# Editing a minibinder against an HxlR family transcriptional regulator

Target, an HxlR family transcriptional regulator: MEVTERPARFDAFAANCPSRRLLDTIGDKWASLVIVALGLTGRMRYSELSARIAGVSQKMLTQTLRHLERDGLVSRTVTPSVPVRVDYELTPLGRSLLGIMRHLKEWAEEHMPEVDRARAEYDRR

Starting binder: SSEEAEREFQRQRQELLEFLDRSQERFDRQIRRAERIVERAEATGSEERIRRGKRRAGRIVFRALARNAADAFAIAEGLDRLQEAHDS

Computed backbone of the complex, before any changes:
């Protein structure tokens, strides 16, 4: 299927446009890794996510999860056990977004040699 | 040896972290490039040039997102496999 850019209700380059917020989400390395990790594993505890996503600080992981929860992409479940258990998983909306990301991945795998070649030629100018 | 296995685990983990950093830097550069294209097009005041600039910027953004998604899957899968081997 050919991807065409058509006029849309939202302009992705407007700072407060909903499309720009989505772009910022899937373009952010921590958000992307959280979404994919939850897609691969399913429900995960905070400590499991922290261990899995090497290099993320506790501050960054917490902030990332908060943003994803605020956007409705991730749900947070608190179980009042001892100690308290906090679990994260993708919502149906988050799973829908993961599907879009998978299609983007497939496009990249098919077309990145051509993109890399074009980039190299441009950079020689 | 258990010590060698731990060093190899940490080395491979560090490689994925460096890949992640490079992936983010590339993404950010492409977004800035797309933004500049739109800014220059808008400065022309030409509706046709603005439309063309936004189309070009959109293609740059789409390709950057596609590359970023592929990297995220590769890194997450790599981290998952690495952790499973370490825990066994």
């Amino acid at each position: 299927m050919e991807v065409t850019e058509r006029p849309a209700r939202f302009d992705a380059f407007a700072a407060n446009c909903p499309s720009r917020r989505l772009l910022d989400t899937i373009g952010d390395k921590w958000a992307s890794l959280v979404i994919v990790a939850l897609g691969l594993t399913g429900r995960m505890r905070y400590s499991e996510l922290s261990a899995r996503i090497a290099g993320v600080s506790q501050k960054m992981l917490t902030q990332t999860l908060r943003h994803l929860e605020r956007d409705g992409l991730v749900s947070r479940t608190v179980t009042p056990s001892v100690p308290v258990r906090v679990d994260y998983e993708l919502t149906p909306l988050g799973r829908s977004l993961l599907g879009i990301m998978r299609h983007l991945k497939e496009w990249a795998e098919e077309h990145m040699p051509e993109v890399d070649r074009a980039r190299a030629e441009y950079d020689r100018r | 040896s258990s010590e060698e296995a731990e060093r190899e685990f940490q080395r491979q983990r560090q490689e994925l972290l460096e890949f992640l950093d490079r992936s983010q830097e590339r993404f950010d550069r492409q977004i800035r490039r797309a933004e500049r294209i739109v800014e220059r097009a808008e400065a022309t005041g030409s509706e046709e040039r603005i439309r063309r600039g936004k189309r070009r910027a959109g293609r740059i953004v789409f390709r950057a997102l596609a590359r970023n998604a592929a990297d995220a899957f590769a890194i997450a899968e790599g981290l998952d496999r690495l952790q499973e081997a370490h825990d066994s």

All structures and outcomes here are computed predictions, and none has been checked by experiment.

## 1. F27W

Problem: What does F27W, a larger aromatic in the binder's first helix, do?

Solution: F27W is predicted to be neutral, so the starting design stays. Phenylalanine rests against target G27, and tryptophan also reaches target L23. However, binder I31 loses L23, and the salt bridge from binder R67 to target D116 disappears, so gains and losses may cancel.

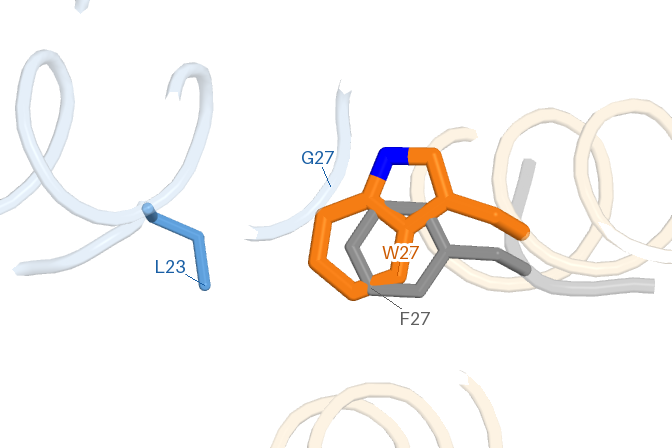
F27W beside target L23 and G27, with the old side chain gray, the new one orange and target residues blue. These views use one predicted model apiece and draw its polar contacts as dashes; only those that persist from model to model count as bonds in the text.

## 2. G53A

Problem: Does G53A, in the binder's second helix, matter?

Solution: G53A comes out about level in the prediction and is not kept. Alanine generally suits a helix better than glycine, but neither makes a consistent target contact here.

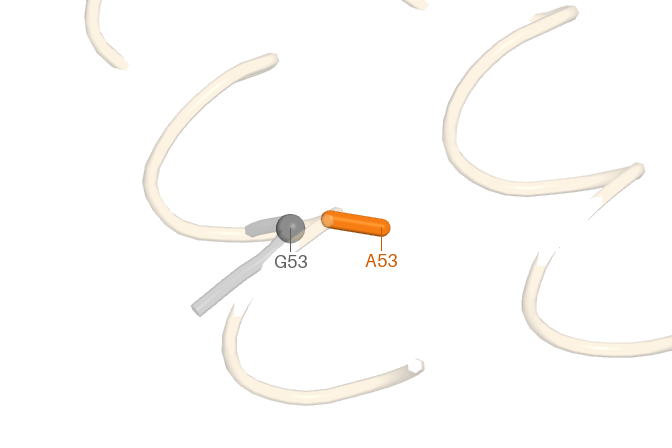
G53A, with no target residue near enough to draw.

## 3. L17A

Problem: How does trimming a first-helix leucine with L17A fare?

Solution: L17A comes out far ahead in the prediction and becomes the best design so far. Leucine lies against G55 in a target loop, whereas alanine only grazes neighboring A54. Nothing is gained elsewhere, which suggests that leucine crowds the loop and a short side chain lets the helix settle.

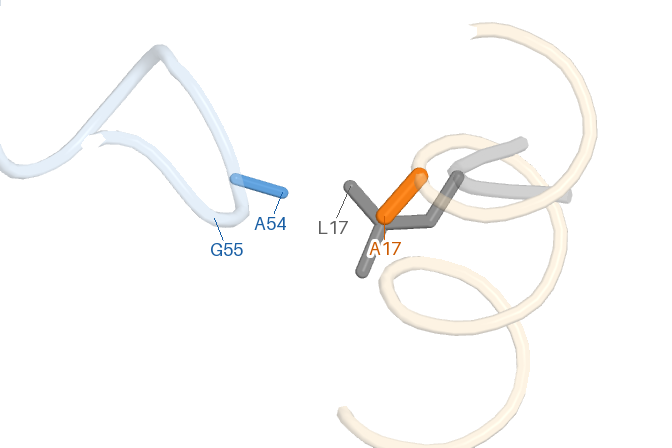
L17A next to target A54 and G55.

## 4. A72I

Problem: What happens when A72I puts a branched hydrophobic side chain on the second helix?

Solution: A72I is predicted to be strongly beneficial and is carried forward with L17A. Alanine hardly reaches S32, L33 and V36 on a target helix, while isoleucine fits against all three. Filling this largely nonpolar space apparently outweighs the contacts lost by binder A66, A69 and A70.

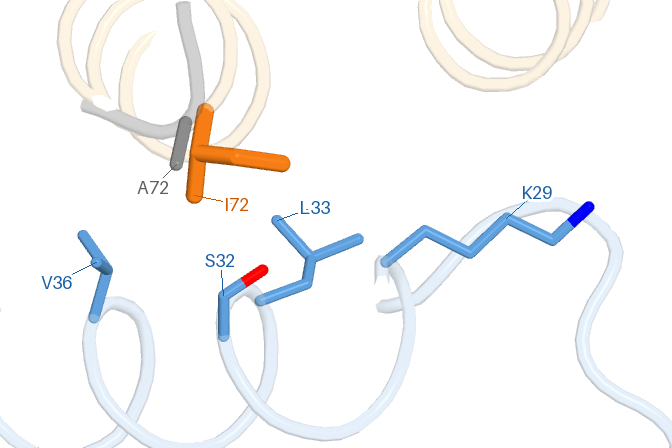
A72I among target K29, S32, L33 and V36.

## 5. A66Y

Problem: What does A66Y do by enlarging another second-helix alanine?

Solution: By the model, the A66Y variant is far less likely to bind, and alanine stays. Alanine touches target A108, and tyrosine adds L104 and W107, but binder F62 loses those same two residues. The new ring probably displaces an existing aromatic contact.

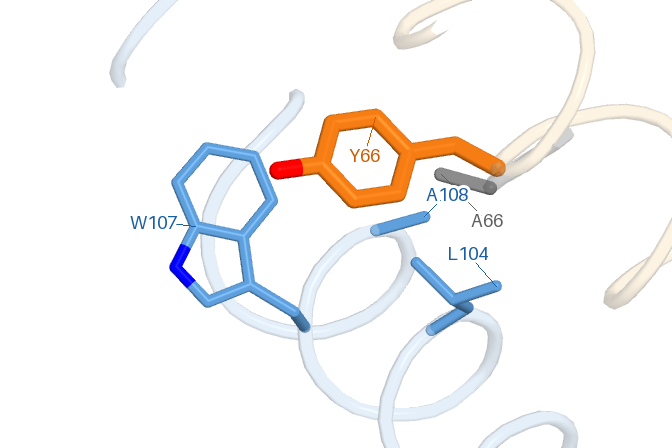
A66Y against target L104, W107 and A108.

## 6. R63L/N68F

Problem: How does R63L/N68F, making two polar second-helix positions hydrophobic, compare?

Solution: R63L/N68F comes out ahead in the prediction, and both edits join the best design so far. Arginine contacts target M112, V115 and the similarly charged R119; leucine avoids that repulsion and lies against W107 and V115. Phenylalanine trades asparagine's hydrogen bond to the target I26 backbone for contact along I26, G27, D28 and K29. Either edit, or both, could account for the gain.

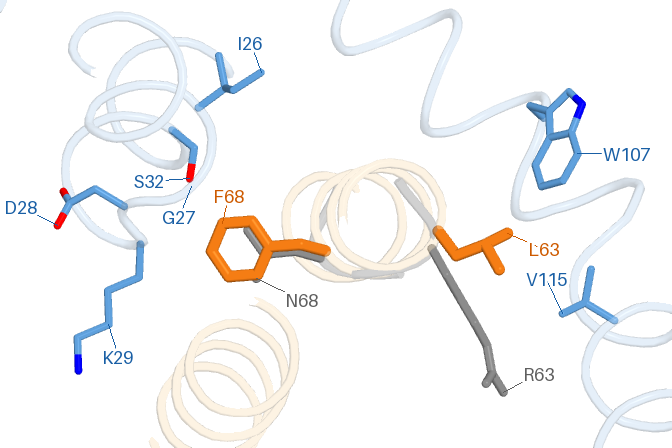
R63L/N68F with target I26, G27, D28, K29, W107 and V115.

## 7. I72H/F73M

Problem: What is the effect of editing two second-helix neighbors with I72H/F73M?

Solution: I72H/F73M is predicted to be strongly deleterious and is dropped. Histidine keeps target S32 and L33 but exchanges V36 for K29. Methionine retains phenylalanine's contacts with target V36, M101, R102 and K105 but misses L98. A polar ring may suit the first site poorly, or the second may need an aromatic; this variant cannot separate the two.

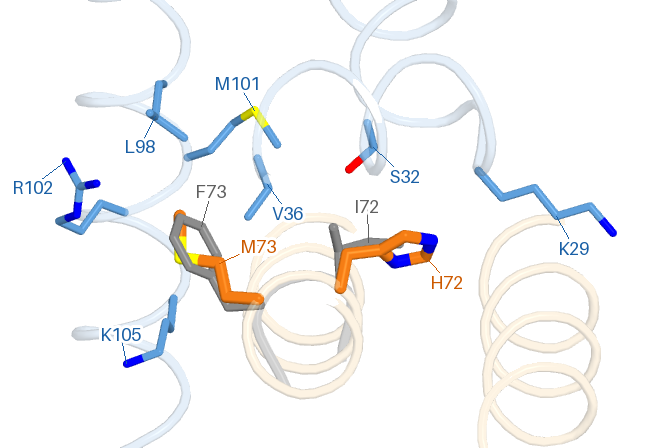
I72H/F73M with target K29, S32, V36, L98, M101, R102 and K105.

## 8. F73V/Q83M

Problem: Where does the second-helix pair F73V/Q83M stand?

Solution: F73V/Q83M falls behind the best design so far in the prediction. Valine holds target V36 and K105 but loses L98, M101 and R102. Methionine settles against target A51 and R52, which glutamine only brushes. The shrunken side chain at binder position 73 is the likelier cause, though it is not tested alone.

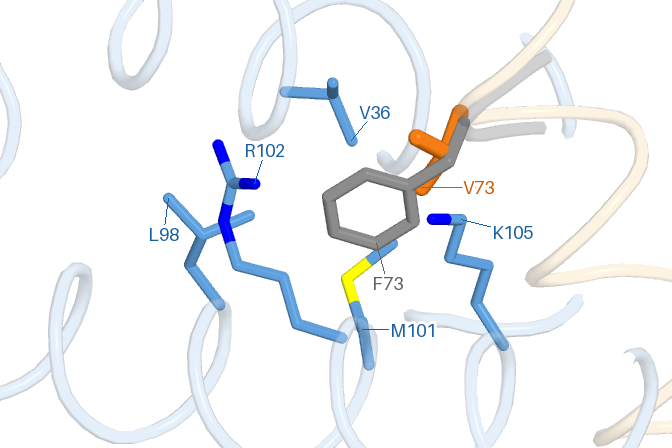
F73V with target V36, L98, M101, R102 and K105.

## 9. A34W/I72L

Problem: What follows from A34W/I72L, with an edit in each helix?

Solution: The model makes A34W/I72L less likely to bind, so neither edit is kept. Tryptophan gives up alanine's contact with target F10 and merely skims R20. Leucine keeps target S32 and L33 but lacks isoleucine's contact with V36. Both new residues are hydrophobic, so a shape mismatch at either site is plausible.

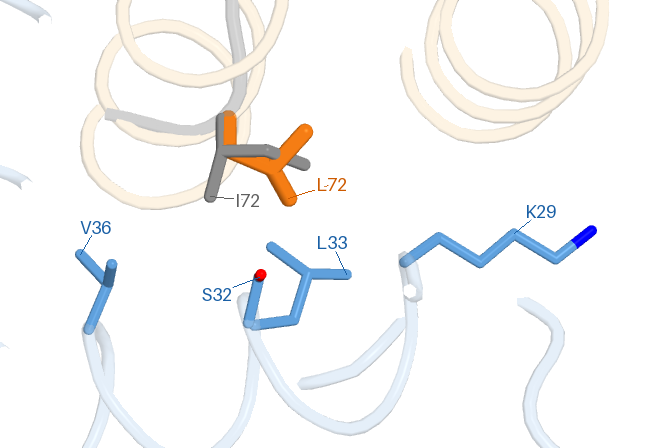
I72L near target K29, S32, L33 and V36.

## 10. R67Y

Problem: Does removing a second-helix charge with R67Y change the outlook?

Solution: The prediction for R67Y is neutral, and arginine remains. Both side chains lean on target M112, and a hydrogen bond to target D116 replaces the salt bridge. One polar interaction seems able to stand in for the other.

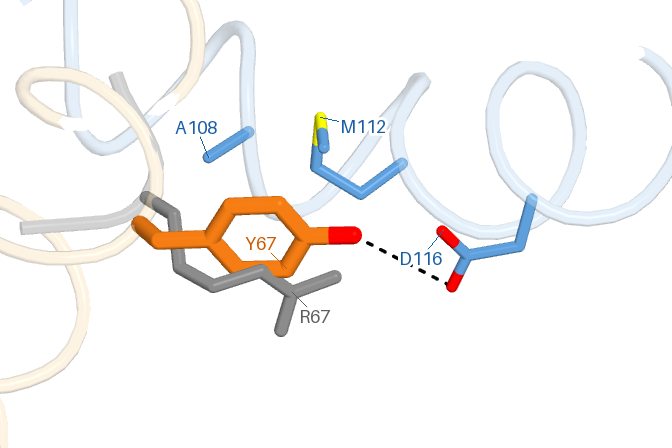
R67Y beside target A108, M112 and D116.

## 11. L20A/D80E

Problem: What if L20A/D80E shortens a first-helix side chain and lengthens one on the second?

Solution: L20A/D80E is about as likely to bind, by the model, and is not adopted. Leucine covers target K29, W30 and L33, while alanine scarcely reaches K29. Glutamate swaps aspartate's salt bridge with target R52 for packing against L40 and R52 and a hydrogen bond to T41. The edits may offset each other, or each may matter little.

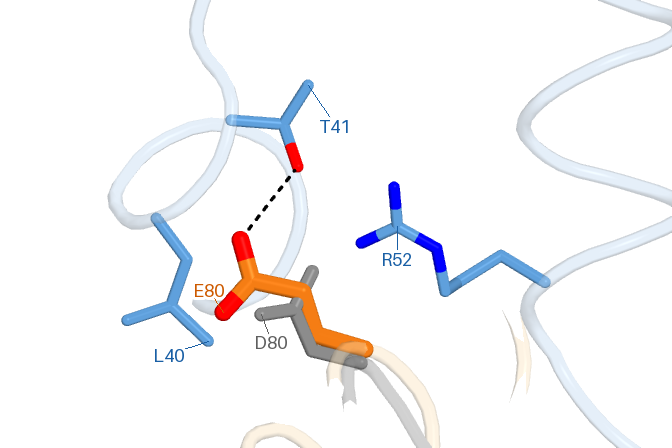
D80E with target L40, T41 and R52.

## 12. E35M

Problem: How does the binder respond when E35M removes a first-helix acid?

Solution: E35M is predicted to be neutral, leaving the best design so far unchanged. Methionine preserves the contact with target F13 but cannot form the salt bridge with R20, while binder V61 picks up target L23. That bridge appears dispensable.

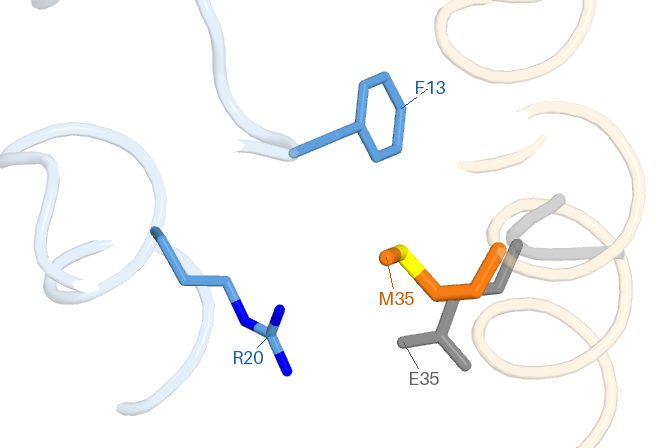
E35M next to target F13 and R20.

## 13. A66W

Problem: What does tryptophan do on the second helix in A66W?

Solution: A66W lands far behind in the prediction and is discarded. Alanine sits lightly among target L104, K105, W107, A108 and M112. Tryptophan presses on L104, W107 and A108, and binder F62 and L63 both lose target W107. As with tyrosine, the bulk seems to push neighbors off the target helix.

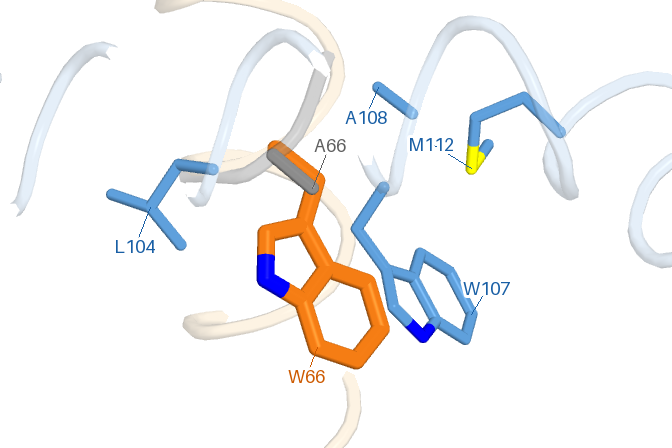
A66W among target L104, W107, A108 and M112.

## 14. F27M

Problem: What comes of replacing a first-helix ring with a flexible chain in F27M?

Solution: F27M roughly ties in the prediction, so phenylalanine stays. The ring contacts target G27, whereas methionine only brushes G27 and L23. Together with the tryptophan variant, this suggests a position tolerant of different hydrophobic shapes.

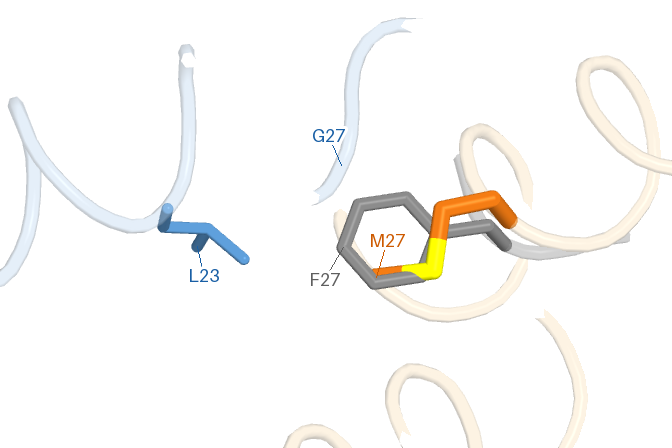
F27M near target L23 and G27.

## 15. E35W/A69M

Problem: How does E35W/A69M, adding bulk to both helices, perform?

Solution: E35W/A69M is neutral in the prediction and is not carried forward. Tryptophan keeps target F13 and lies against R20 in place of the salt bridge. Methionine adds target I26 and M101 to alanine's L104 and K105, but binder F68 loses I26. Some of the new packing may simply replace the old.

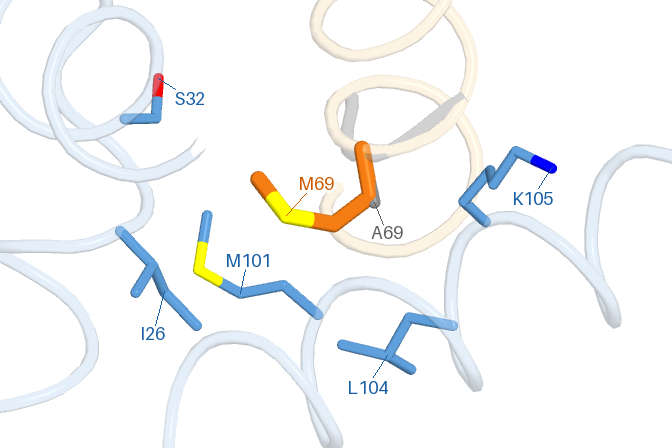
A69M with target I26, S32, M101, L104 and K105.

## 16. A69S

Problem: What does a hydroxyl on the second helix contribute in A69S?

Solution: By the model, A69S leaves the likelihood of binding about the same, and alanine is retained. Serine touches target L104 and K105 just as alanine does, so a small polar group seems tolerated.

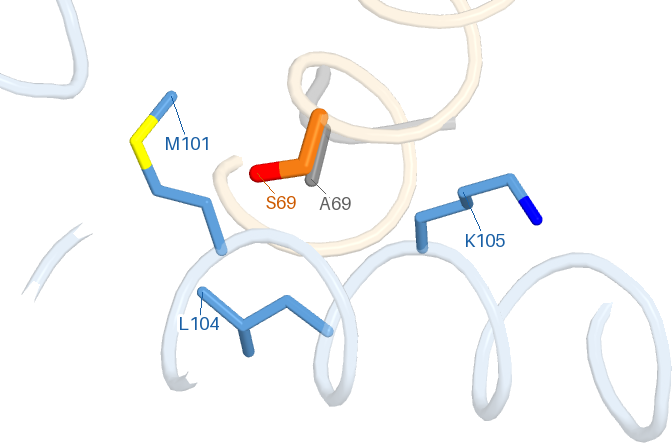
A69S beside target M101, L104 and K105.

## The overall best design and what the target favors

The best design carries L17A/R63L/N68F/A72I. It comes out far ahead of the start in the prediction, with a confidently modelled interface.

Final binder: SSEEAEREFQRQRQELAEFLDRSQERFDRQIRRAERIVERAEATGSEERIRRGKRRAGRIVFLALARFAADIFAIAEGLDRLQEAHDS

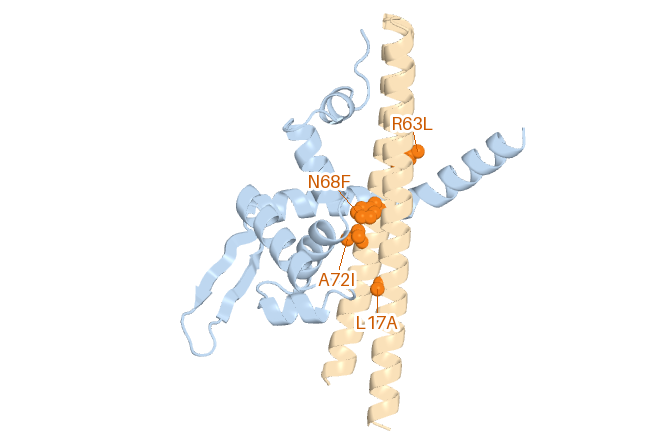
The final complex, with the target pale blue, the binder pale orange and side chains that differ from the start as orange spheres.

The predictions favor a hydrophobic face on the binder's second helix. Isoleucine at position 72, facing target S32, L33 and V36, gives a large gain by itself. Its V36 contact also disappears in several neutral variants, so that contact alone does not explain the benefit. Binder F73 spans target V36 and the stretch from L98 to K105. Binder L63 and F68 are favored as a pair, meeting target W107 and V115 and target I26 through K29, respectively.

Small side chains are favored at binder position 17, opposite the target's A54 and G55 loop, and at position 66, where alanine appears to leave room for binder F62 against target W107. Binder positions 27, 35, 53, 67 and 69 accept the alternatives tried with little predicted change.

The predictions argue against leucine at binder position 17 and large aromatics at 66. They also disfavor every variant that replaces binder I72 or F73, although each of those carries two edits. Added bulk seems to help where it fills open space without displacing a neighbor.